Mutations in a nanobody designed against a ToxN/AbiQ family toxin

The target was a type III toxin-antitoxin system ToxN/AbiQ family toxin from Mammaliicoccus.

Target sequence: MTLQLYQVNDQYIKYLNSIDNRVPYNHEKNTWPYVGVIFSIKNYNYFIPLSSPKTKYKTLKENRTLTKIDKGCLGVLNHNNMFPVARGEFQKLDINNLDKQYAMLLLKQQKEIRKLENKIKRKSKKLYDLVNIDTLDNSGLKKFVVNLNY

Starting nanobody, numbered sequentially: EVQLVESGGGLVQPGGSLRLSCAASGFRIELFRMYWVRQAPGKGLEWVSEIRGLEGITKYADSVEGRFTISRDNAKNTLYLQMNSLRPEDTAVYYCAKGSLFIGLGPGYFSSRGQGTLVTVSS

The two are predicted to dock like this:
Amino acid sequence: MTLQLYQVNDQYIKYLNSIDNRVPYNHEKNTWPYVGVIFSIKNYNYFIPLSSPKTKYKTLKENRTLTKIDKGCLGVLNHNNMFPVARGEFQKLDINNLDKQYAMLLLKQQKEIRKLENKIKRKSKKLYDLVNIDTLDNSGLKKFVVNLNY
Amino acid sequence: EVQLVESGGGLVQPGGSLRLSCAASGFRIELFRMYWVRQAPGKGLEWVSEIRGLEGITKYADSVEGRFTISRDNAKNTLYLQMNSLRPEDTAVYYCAKGSLFIGLGPGYFSSRGQGTLVTVSS
Repeated sequence: MTLQLYQVNDQYIKYLNSIDNRVPYNHEKNTWPYVGVIFSIKNYNYFIPLSSPKTKYKTLKENRTLTKIDKGCLGVLNHNNMFPVARGEFQKLDINNLDKQYAMLLLKQQKEIRKLENKIKRKSKKLYDLVNIDTLDNSGLKKFVVNLNY
Repeated sequence: EVQLVESGGGLVQPGGSLRLSCAASGFRIELFRMYWVRQAPGKGLEWVSEIRGLEGITKYADSVEGRFTISRDNAKNTLYLQMNSLRPEDTAVYYCAKGSLFIGLGPGYFSSRGQGTLVTVSS
């Protein structure tokens, strides 16, 4: 499927935020945009949150977890933040119903994201496989750590 | 609210078997990396087993591989640990633990665990 911008049902995001607080939840009723569908497994579809551009993104270096949109001028995608969305909990973002200035930004971002589609999907799937399928060393006490820093 | 409730521990003779259960609520277990960890008396936490991804890939500590089997029943939202050929060194409080929703945090992270269930293996 071609990548595009989606919204995720508010109750579903609120639920996810309640069980993992690094999933952002916007109490201001504005819909947060998500890039997808990256890939699907069974009844779940993976998405990456899309943030607004920040000046600091221009100086970041790409790596296996970070992809720059328009050399960082239109933001970045952090593949570490991809997460599953249940079937029926997302829909295409209706960009035309948004504030005109914001809608123009999102259209520019979507255009650049589509140019990067193969790269985004490949990096995302490789990271998923590295974390979930390829295991370097999960045995013993020294690997097991509670991560208190996000 | 996230809750994890372990059960099925008890006293068993060497060579015996037990099946531990972990009833989860407040989240779907198939979306998270799920762990069994244990703590022997006077020792730190030891990773025992995990099940990960929607594919259900399983991994085990060397000390239990071939004897223990992790599984889950997604419809019941319940994680299991079948423990066979138990040894005195398996004596511990066993906990189930939930990892992060985010894919990139990987192994070695968990955000919640239950209260534990005691397994004692002795003659």

Structures and the effects of mutations alike were inferred from a computer model, and none was measured.

Variant 1. The binder's CDR1 received p.Arg28Pro, replacing an arginine whose backbone hydrogen-bonded to target Tyr15. Compared with the starting design, its predicted binding was judged better, and it became the current lead. Pro28 only grazed target Tyr15 and Ile19, so the gain may have come from proline restricting the loop's backbone.

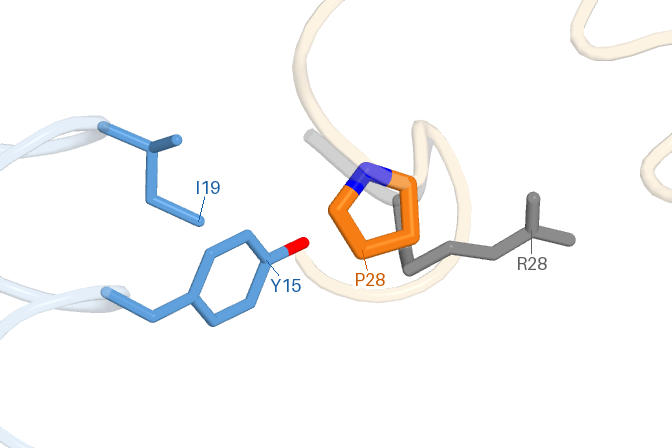
The p.Arg28Pro site, with the old side chain gray, the new one orange, and target Tyr15 and Ile19 blue. Dashes in these pictures mark polar contacts in a single prediction; only those that persist from model to model count as bonds in the text.

Variant 2. In CDR3, p.Tyr109Thr replaced a ring that rested against target Arg22 and Asn147. The complex was predicted to be about as stable as before, and the mutation was not kept. Threonine made only faint contact with Arg22, suggesting that the ring's packing had contributed little.

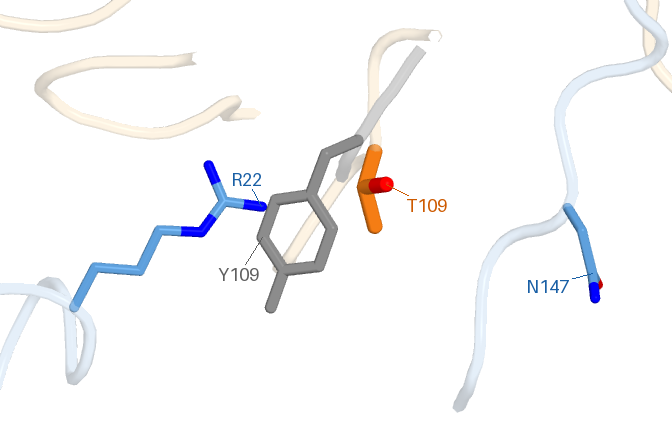
The p.Tyr109Thr site with target Arg22 and Asn147.

Variant 3. In CDR2, p.Gly53Arg added a long side chain where glycine had brushed target Tyr128 and Asn132. Engagement with the target was expected to be preserved, so the current lead stood. Arg53 packed against Asn132 and made a backbone hydrogen bond to it, and binder Glu55 bonded to it too, yet these additions brought no clear benefit.

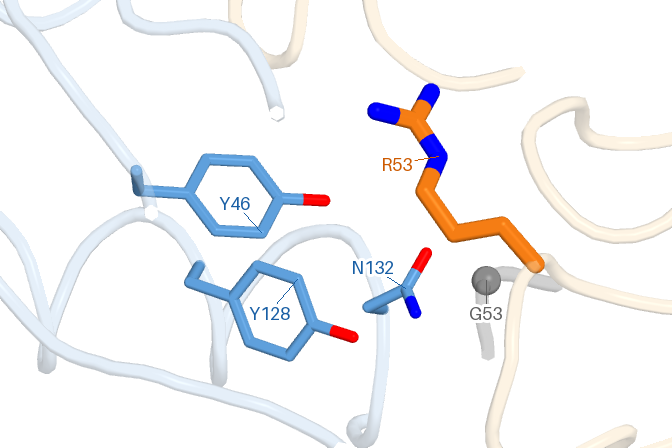
The p.Gly53Arg site with target Tyr46, Tyr128 and Asn132.

Variant 4. The CDR1 mutation p.Leu31His replaced a leucine nestled against target Tyr44 and Pro84. This form was predicted to grip the target less tightly and was dropped. The model could not place it reliably, leaving its contacts unknown, though a polar imidazole may suit that nonpolar patch poorly.

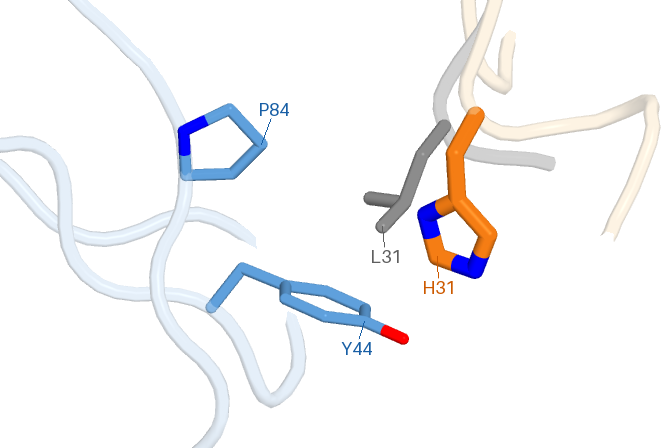
The p.Leu31His site with target Tyr44 and Pro84.

Variant 5. With p.Tyr109Glu, an acid replaced the tyrosine lying against target Arg22 and Asn147. The nanobody was predicted to bind like the current lead, which was retained. Glu109 formed a salt bridge with target Lys142, but binder Tyr35 and Leu45 lost their packing against target Phe144 and Leu148, respectively, perhaps cancelling any gain.

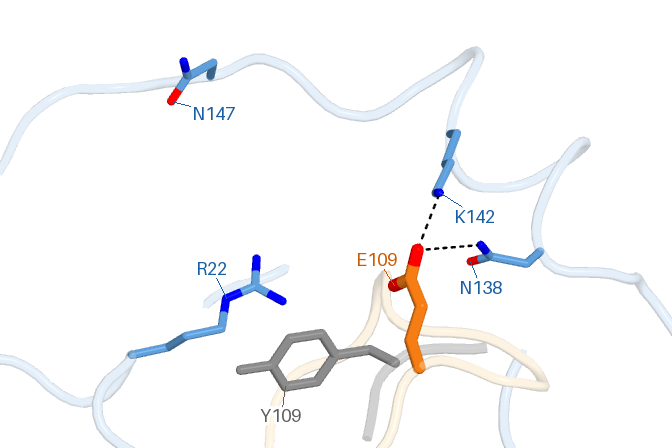
The p.Tyr109Glu site with target Arg22, Lys142 and Asn147.

Variant 6. Two CDR2 mutations came together, p.Gly53Arg and p.Glu55Gly. Gly53 had scarcely reached target Tyr128 and Asn132, whereas Glu55 had packed against target Ile41 and Tyr128 and hydrogen-bonded to the latter. Carrying both, the nanobody was improved in computed binding and became the current lead. Arg53 lay against Asn132 and hydrogen-bonded to it, while Gly55 made no lasting contact. The binder shifted: its Leu54 moved from target Ile41 to Asn132, and its Gly26 gained a backbone hydrogen bond to target Tyr15. Since arginine alone had been neutral, removing Glu55 may have let the loop settle where arginine was useful.

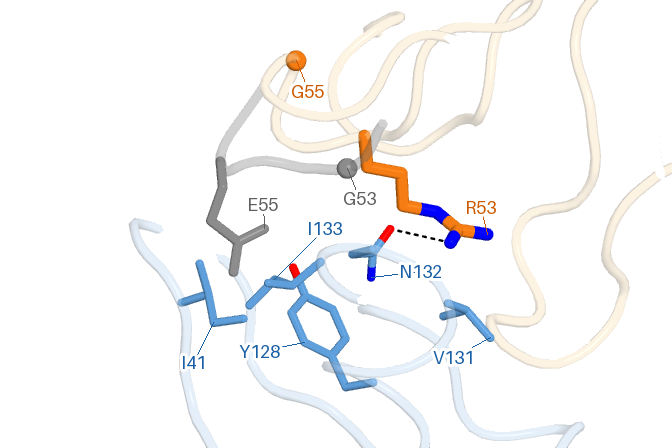
The p.Gly53Arg and p.Glu55Gly sites with target Ile41, Tyr128 and Asn132.

Variant 7. In CDR3, p.Ser111Asn enlarged a serine in light contact with target Ile19 and Asp20. Set against the current lead, its predicted binding was judged equivalent, and serine stayed. Asn111 hydrogen-bonded to the backbone of Ile19, a bond that may merely have replaced one to water.

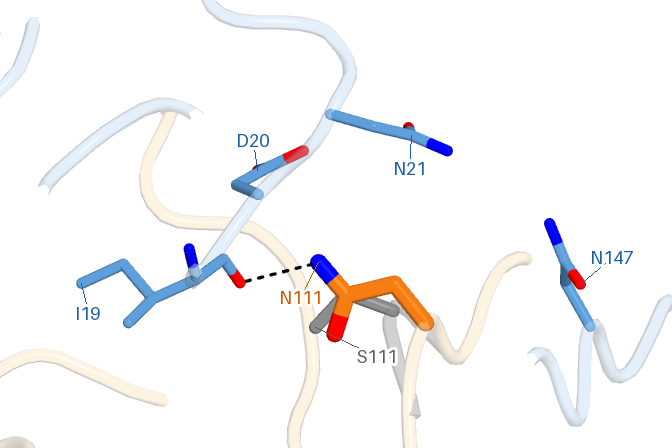
The p.Ser111Asn site with target Ile19 and Asp20.

Variant 8. At the base of CDR3, p.Lys98Val removed a lysine that hydrogen-bonded to the backbone of target Ile19. The modelled complex was about as stable as before, and the mutation was set aside. Valine, whose side chain cannot make that bond, only skimmed Ile19. A new salt bridge between binder Glu30 and target Lys42 may have offset this and other lost bonds.

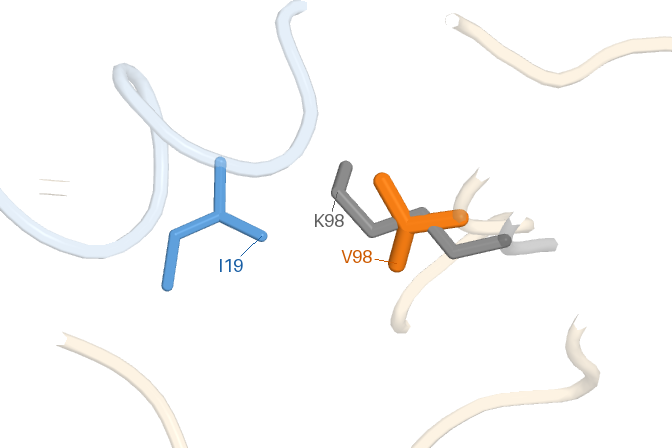
The p.Lys98Val site with target Ile19.

Variant 9. The mutation p.Leu31Ile exchanged the leucine against target Tyr44 and Pro84 for its isomer. Engagement was predicted to be impaired, so leucine remained. Isoleucine met the same residues, and the contacts therefore did not explain the loss. Branching closer to the backbone may have fitted less comfortably.

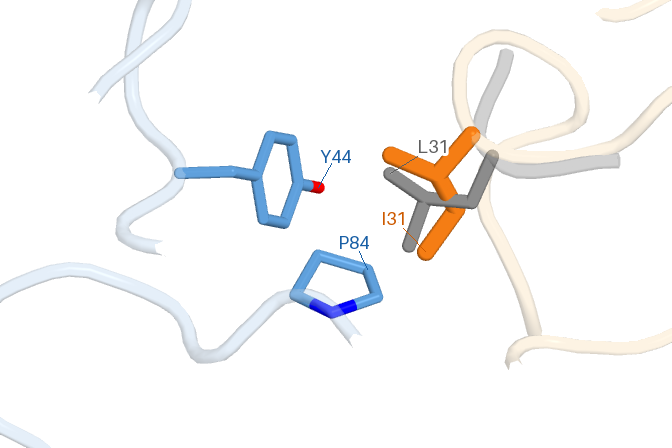
The p.Leu31Ile site with target Tyr44 and Pro84.

Variant 10. In CDR1, p.Phe32Leu replaced a ring that leaned on target Ile19. This form was predicted to grip more tightly and became the current lead. Leu32 hardly reached Ile19, but binder Ser111 gained a hydrogen bond to that residue's backbone. Binder Glu30 also formed a salt bridge with target Lys42, and binder Ile103 a backbone hydrogen bond with target Asn80. Although some contacts were lost elsewhere, the smaller side chain may have let the loops seat better.

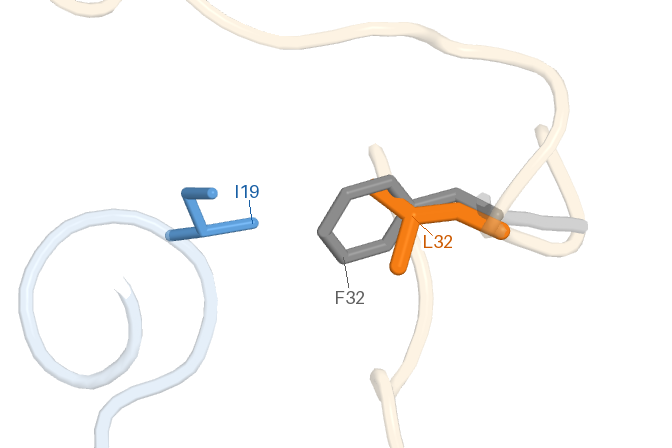
The p.Phe32Leu site with target Ile19.

Variant 11. The reversion p.Arg53Gly removed the arginine that packed against and hydrogen-bonded to target Asn132. The nanobody was predicted to bind far worse than the current lead, so arginine stayed. Glycine held no steady contact, the binder shifted, and its Gly26 and Glu30 lost their bonds to target Tyr15 and Lys42. Arg53 thus appeared important alongside Gly55 and Leu32, despite being neutral in variant 3.

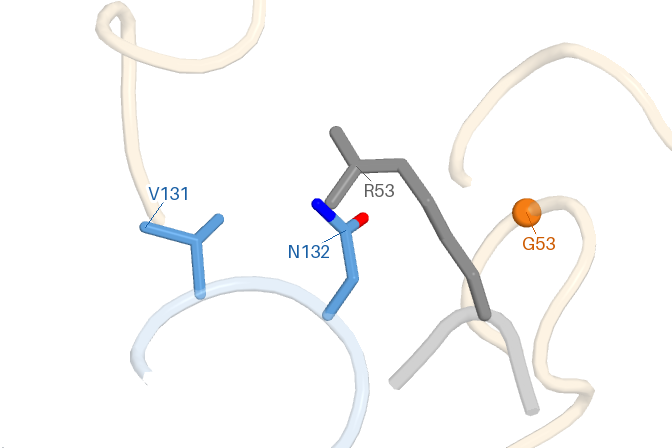
The p.Arg53Gly site with target Val131 and Asn132.

Variant 12. With p.Pro28Thr, threonine replaced a proline that now only brushed target Tyr15 and Tyr44. The nanobody was greatly impaired in computed binding, and the mutation was discarded. Threonine touched the same residues just as lightly, but nearby binder Gly26 and Glu30 lost their bonds to target Tyr15 and Lys42, consistent with proline shaping CDR1.

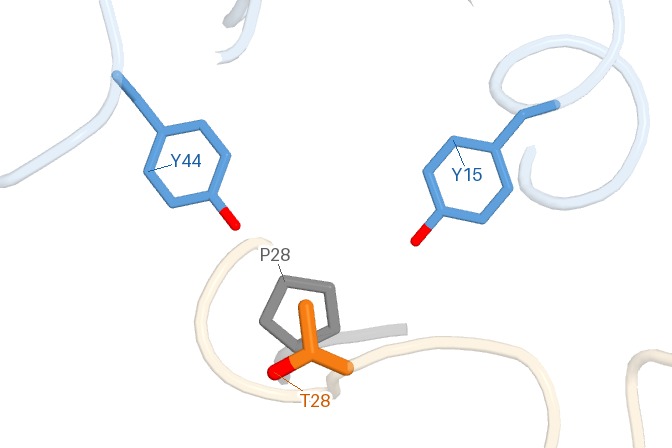
The p.Pro28Thr site with target Tyr15 and Tyr44.

Variant 13. In CDR2, p.Ile57Leu altered a side chain lying along target Asn132, Ile133, Asp134 and Thr135. Its predicted binding was judged level with the current lead, which stood. Leucine retained only the Thr135 contact, suggesting that the broader packing was dispensable.

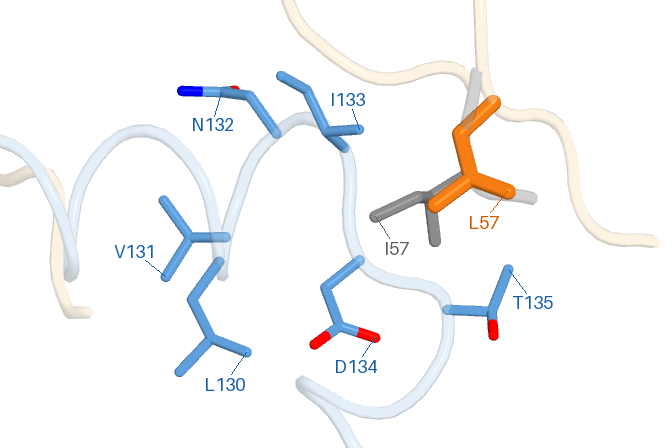
The p.Ile57Leu site with target Asn132 through Thr135.

Variant 14. The mutation p.Pro28Leu put a larger hydrophobic residue where proline grazed target Tyr15 and Tyr44. The complex was expected to be much less stable, and proline was kept. Leucine packed no more closely, and binder Gly26 and Glu30 again lost their bonds to target Tyr15 and Lys42. Hydrophobicity apparently could not substitute for backbone restraint.

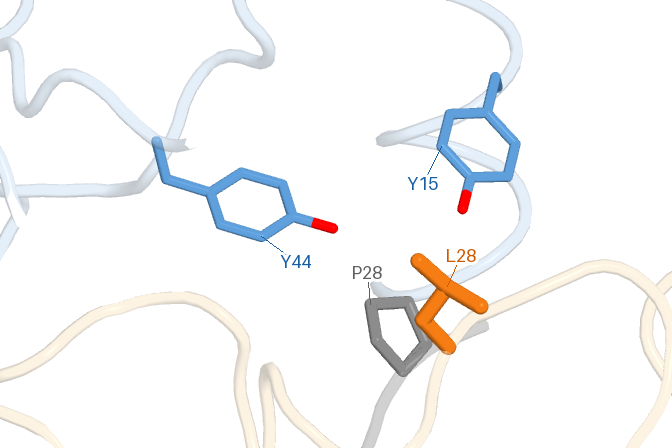
The p.Pro28Leu site with target Tyr15 and Tyr44.

Variant 15. With p.Tyr109Trp, a larger ring replaced a tyrosine that by now scarcely met target Arg22. Engagement was predicted to be preserved, and the current lead was unchanged. Tryptophan rested against Arg22, while binder Ser111 lost its bond to target Ile19. Like threonine and glutamate, it suggested a tolerant position.

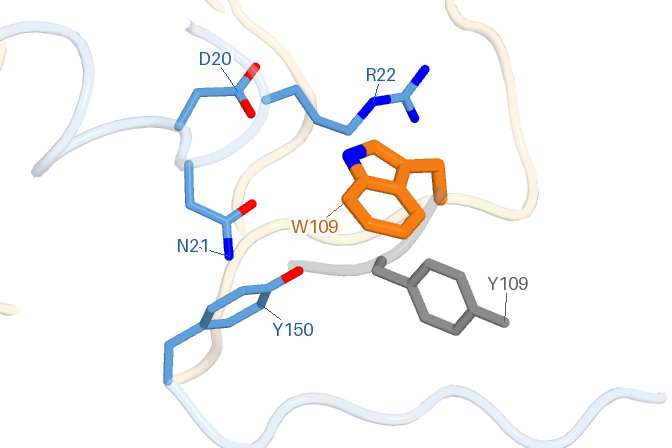
The p.Tyr109Trp site, with the old binder overlaid on the new pose, and target Arg22 and Tyr150.

Variant 16. The mutation p.Pro28His introduced an imidazole where proline lightly touched target Tyr15 and Tyr44. This form was predicted to hold the target less tightly and was dropped, though it fell less than the threonine and leucine forms. Histidine brushed only Tyr44, and binder Ile103 and Phe110 lost interactions with target Asn80 and Val146, respectively. Loss of proline's rigidity was again a plausible cause.

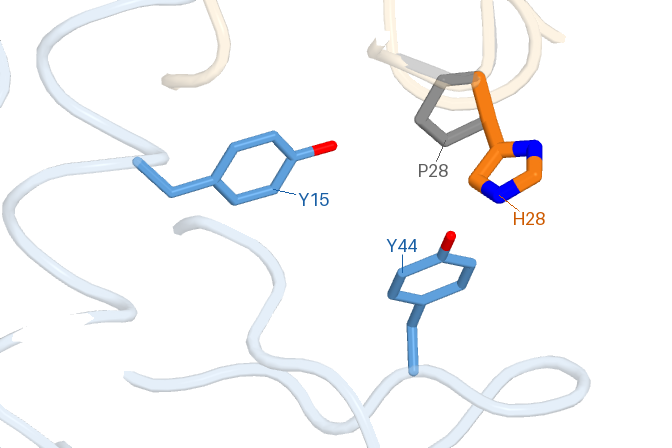
The p.Pro28His site with target Tyr15 and Tyr44.

Variant 17. Here p.Arg53Gln was paired with p.Ile103Val in CDR3. Arg53 had packed against and bonded to target Asn132, while Ile103 had sat against target Tyr46, Met82 and Tyr128 and paired its backbone with target Asn80 and Met82. Carrying both, the nanobody was predicted to bind worse than the current lead, and neither was kept. Both new residues retained their packing, but Gln53 lost the hydrogen bond to Asn132 and Val103 the one to Asn80. Either or both could have been responsible.

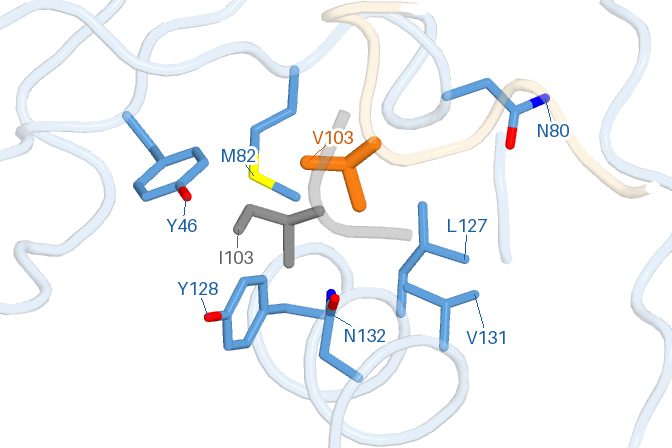
The p.Ile103Val site with target Tyr46, Asn80, Met82 and Tyr128.

The best design overall was variant 10, which carried p.Arg28Pro, p.Phe32Leu, p.Gly53Arg and p.Glu55Gly. It was predicted to bind far better than the starting nanobody, with a confidently modelled interface.

Final sequence: EVQLVESGGGLVQPGGSLRLSCAASGFPIELLRMYWVRQAPGKGLEWVSEIRRLGGITKYADSVEGRFTISRDNAKNTLYLQMNSLRPEDTAVYYCAKGSLFIGLGPGYFSSRGQGTLVTVSS

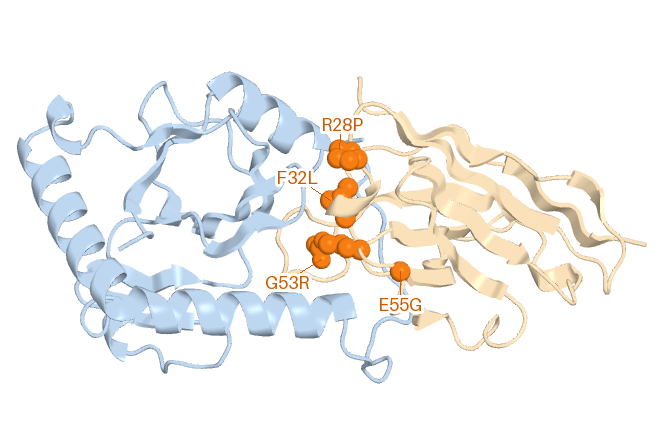
The final complex, with the target pale blue, the binder pale orange and the changed side chains as orange spheres.

Against this target, the predictions favored a CDR1 with rigid proline at 28, leucine at 31 against target Tyr44 and Pro84, and leucine over phenylalanine at 32. In CDR2 they favored arginine at 53, bonded to target Asn132, together with glycine at 55, which was never introduced alone.

Much of the modelled interface lay in CDR3. Binder Ser100 and Leu101 bonded to target Asp20, the hydrophobic Leu101, Phe102 and Ile103 covered target residues including Leu16, Phe83 and Met82, and binder Ile103 and Gly104 paired with the target's backbone. That stretch went largely untested, so its importance was inferred from contacts.

Binder positions 57, 98, 109 and 111 tolerated the substitutions tried, without gain. The predictions argued against replacing Pro28, putting histidine or even isoleucine at 31, and removing Arg53 once Gly55 was in place.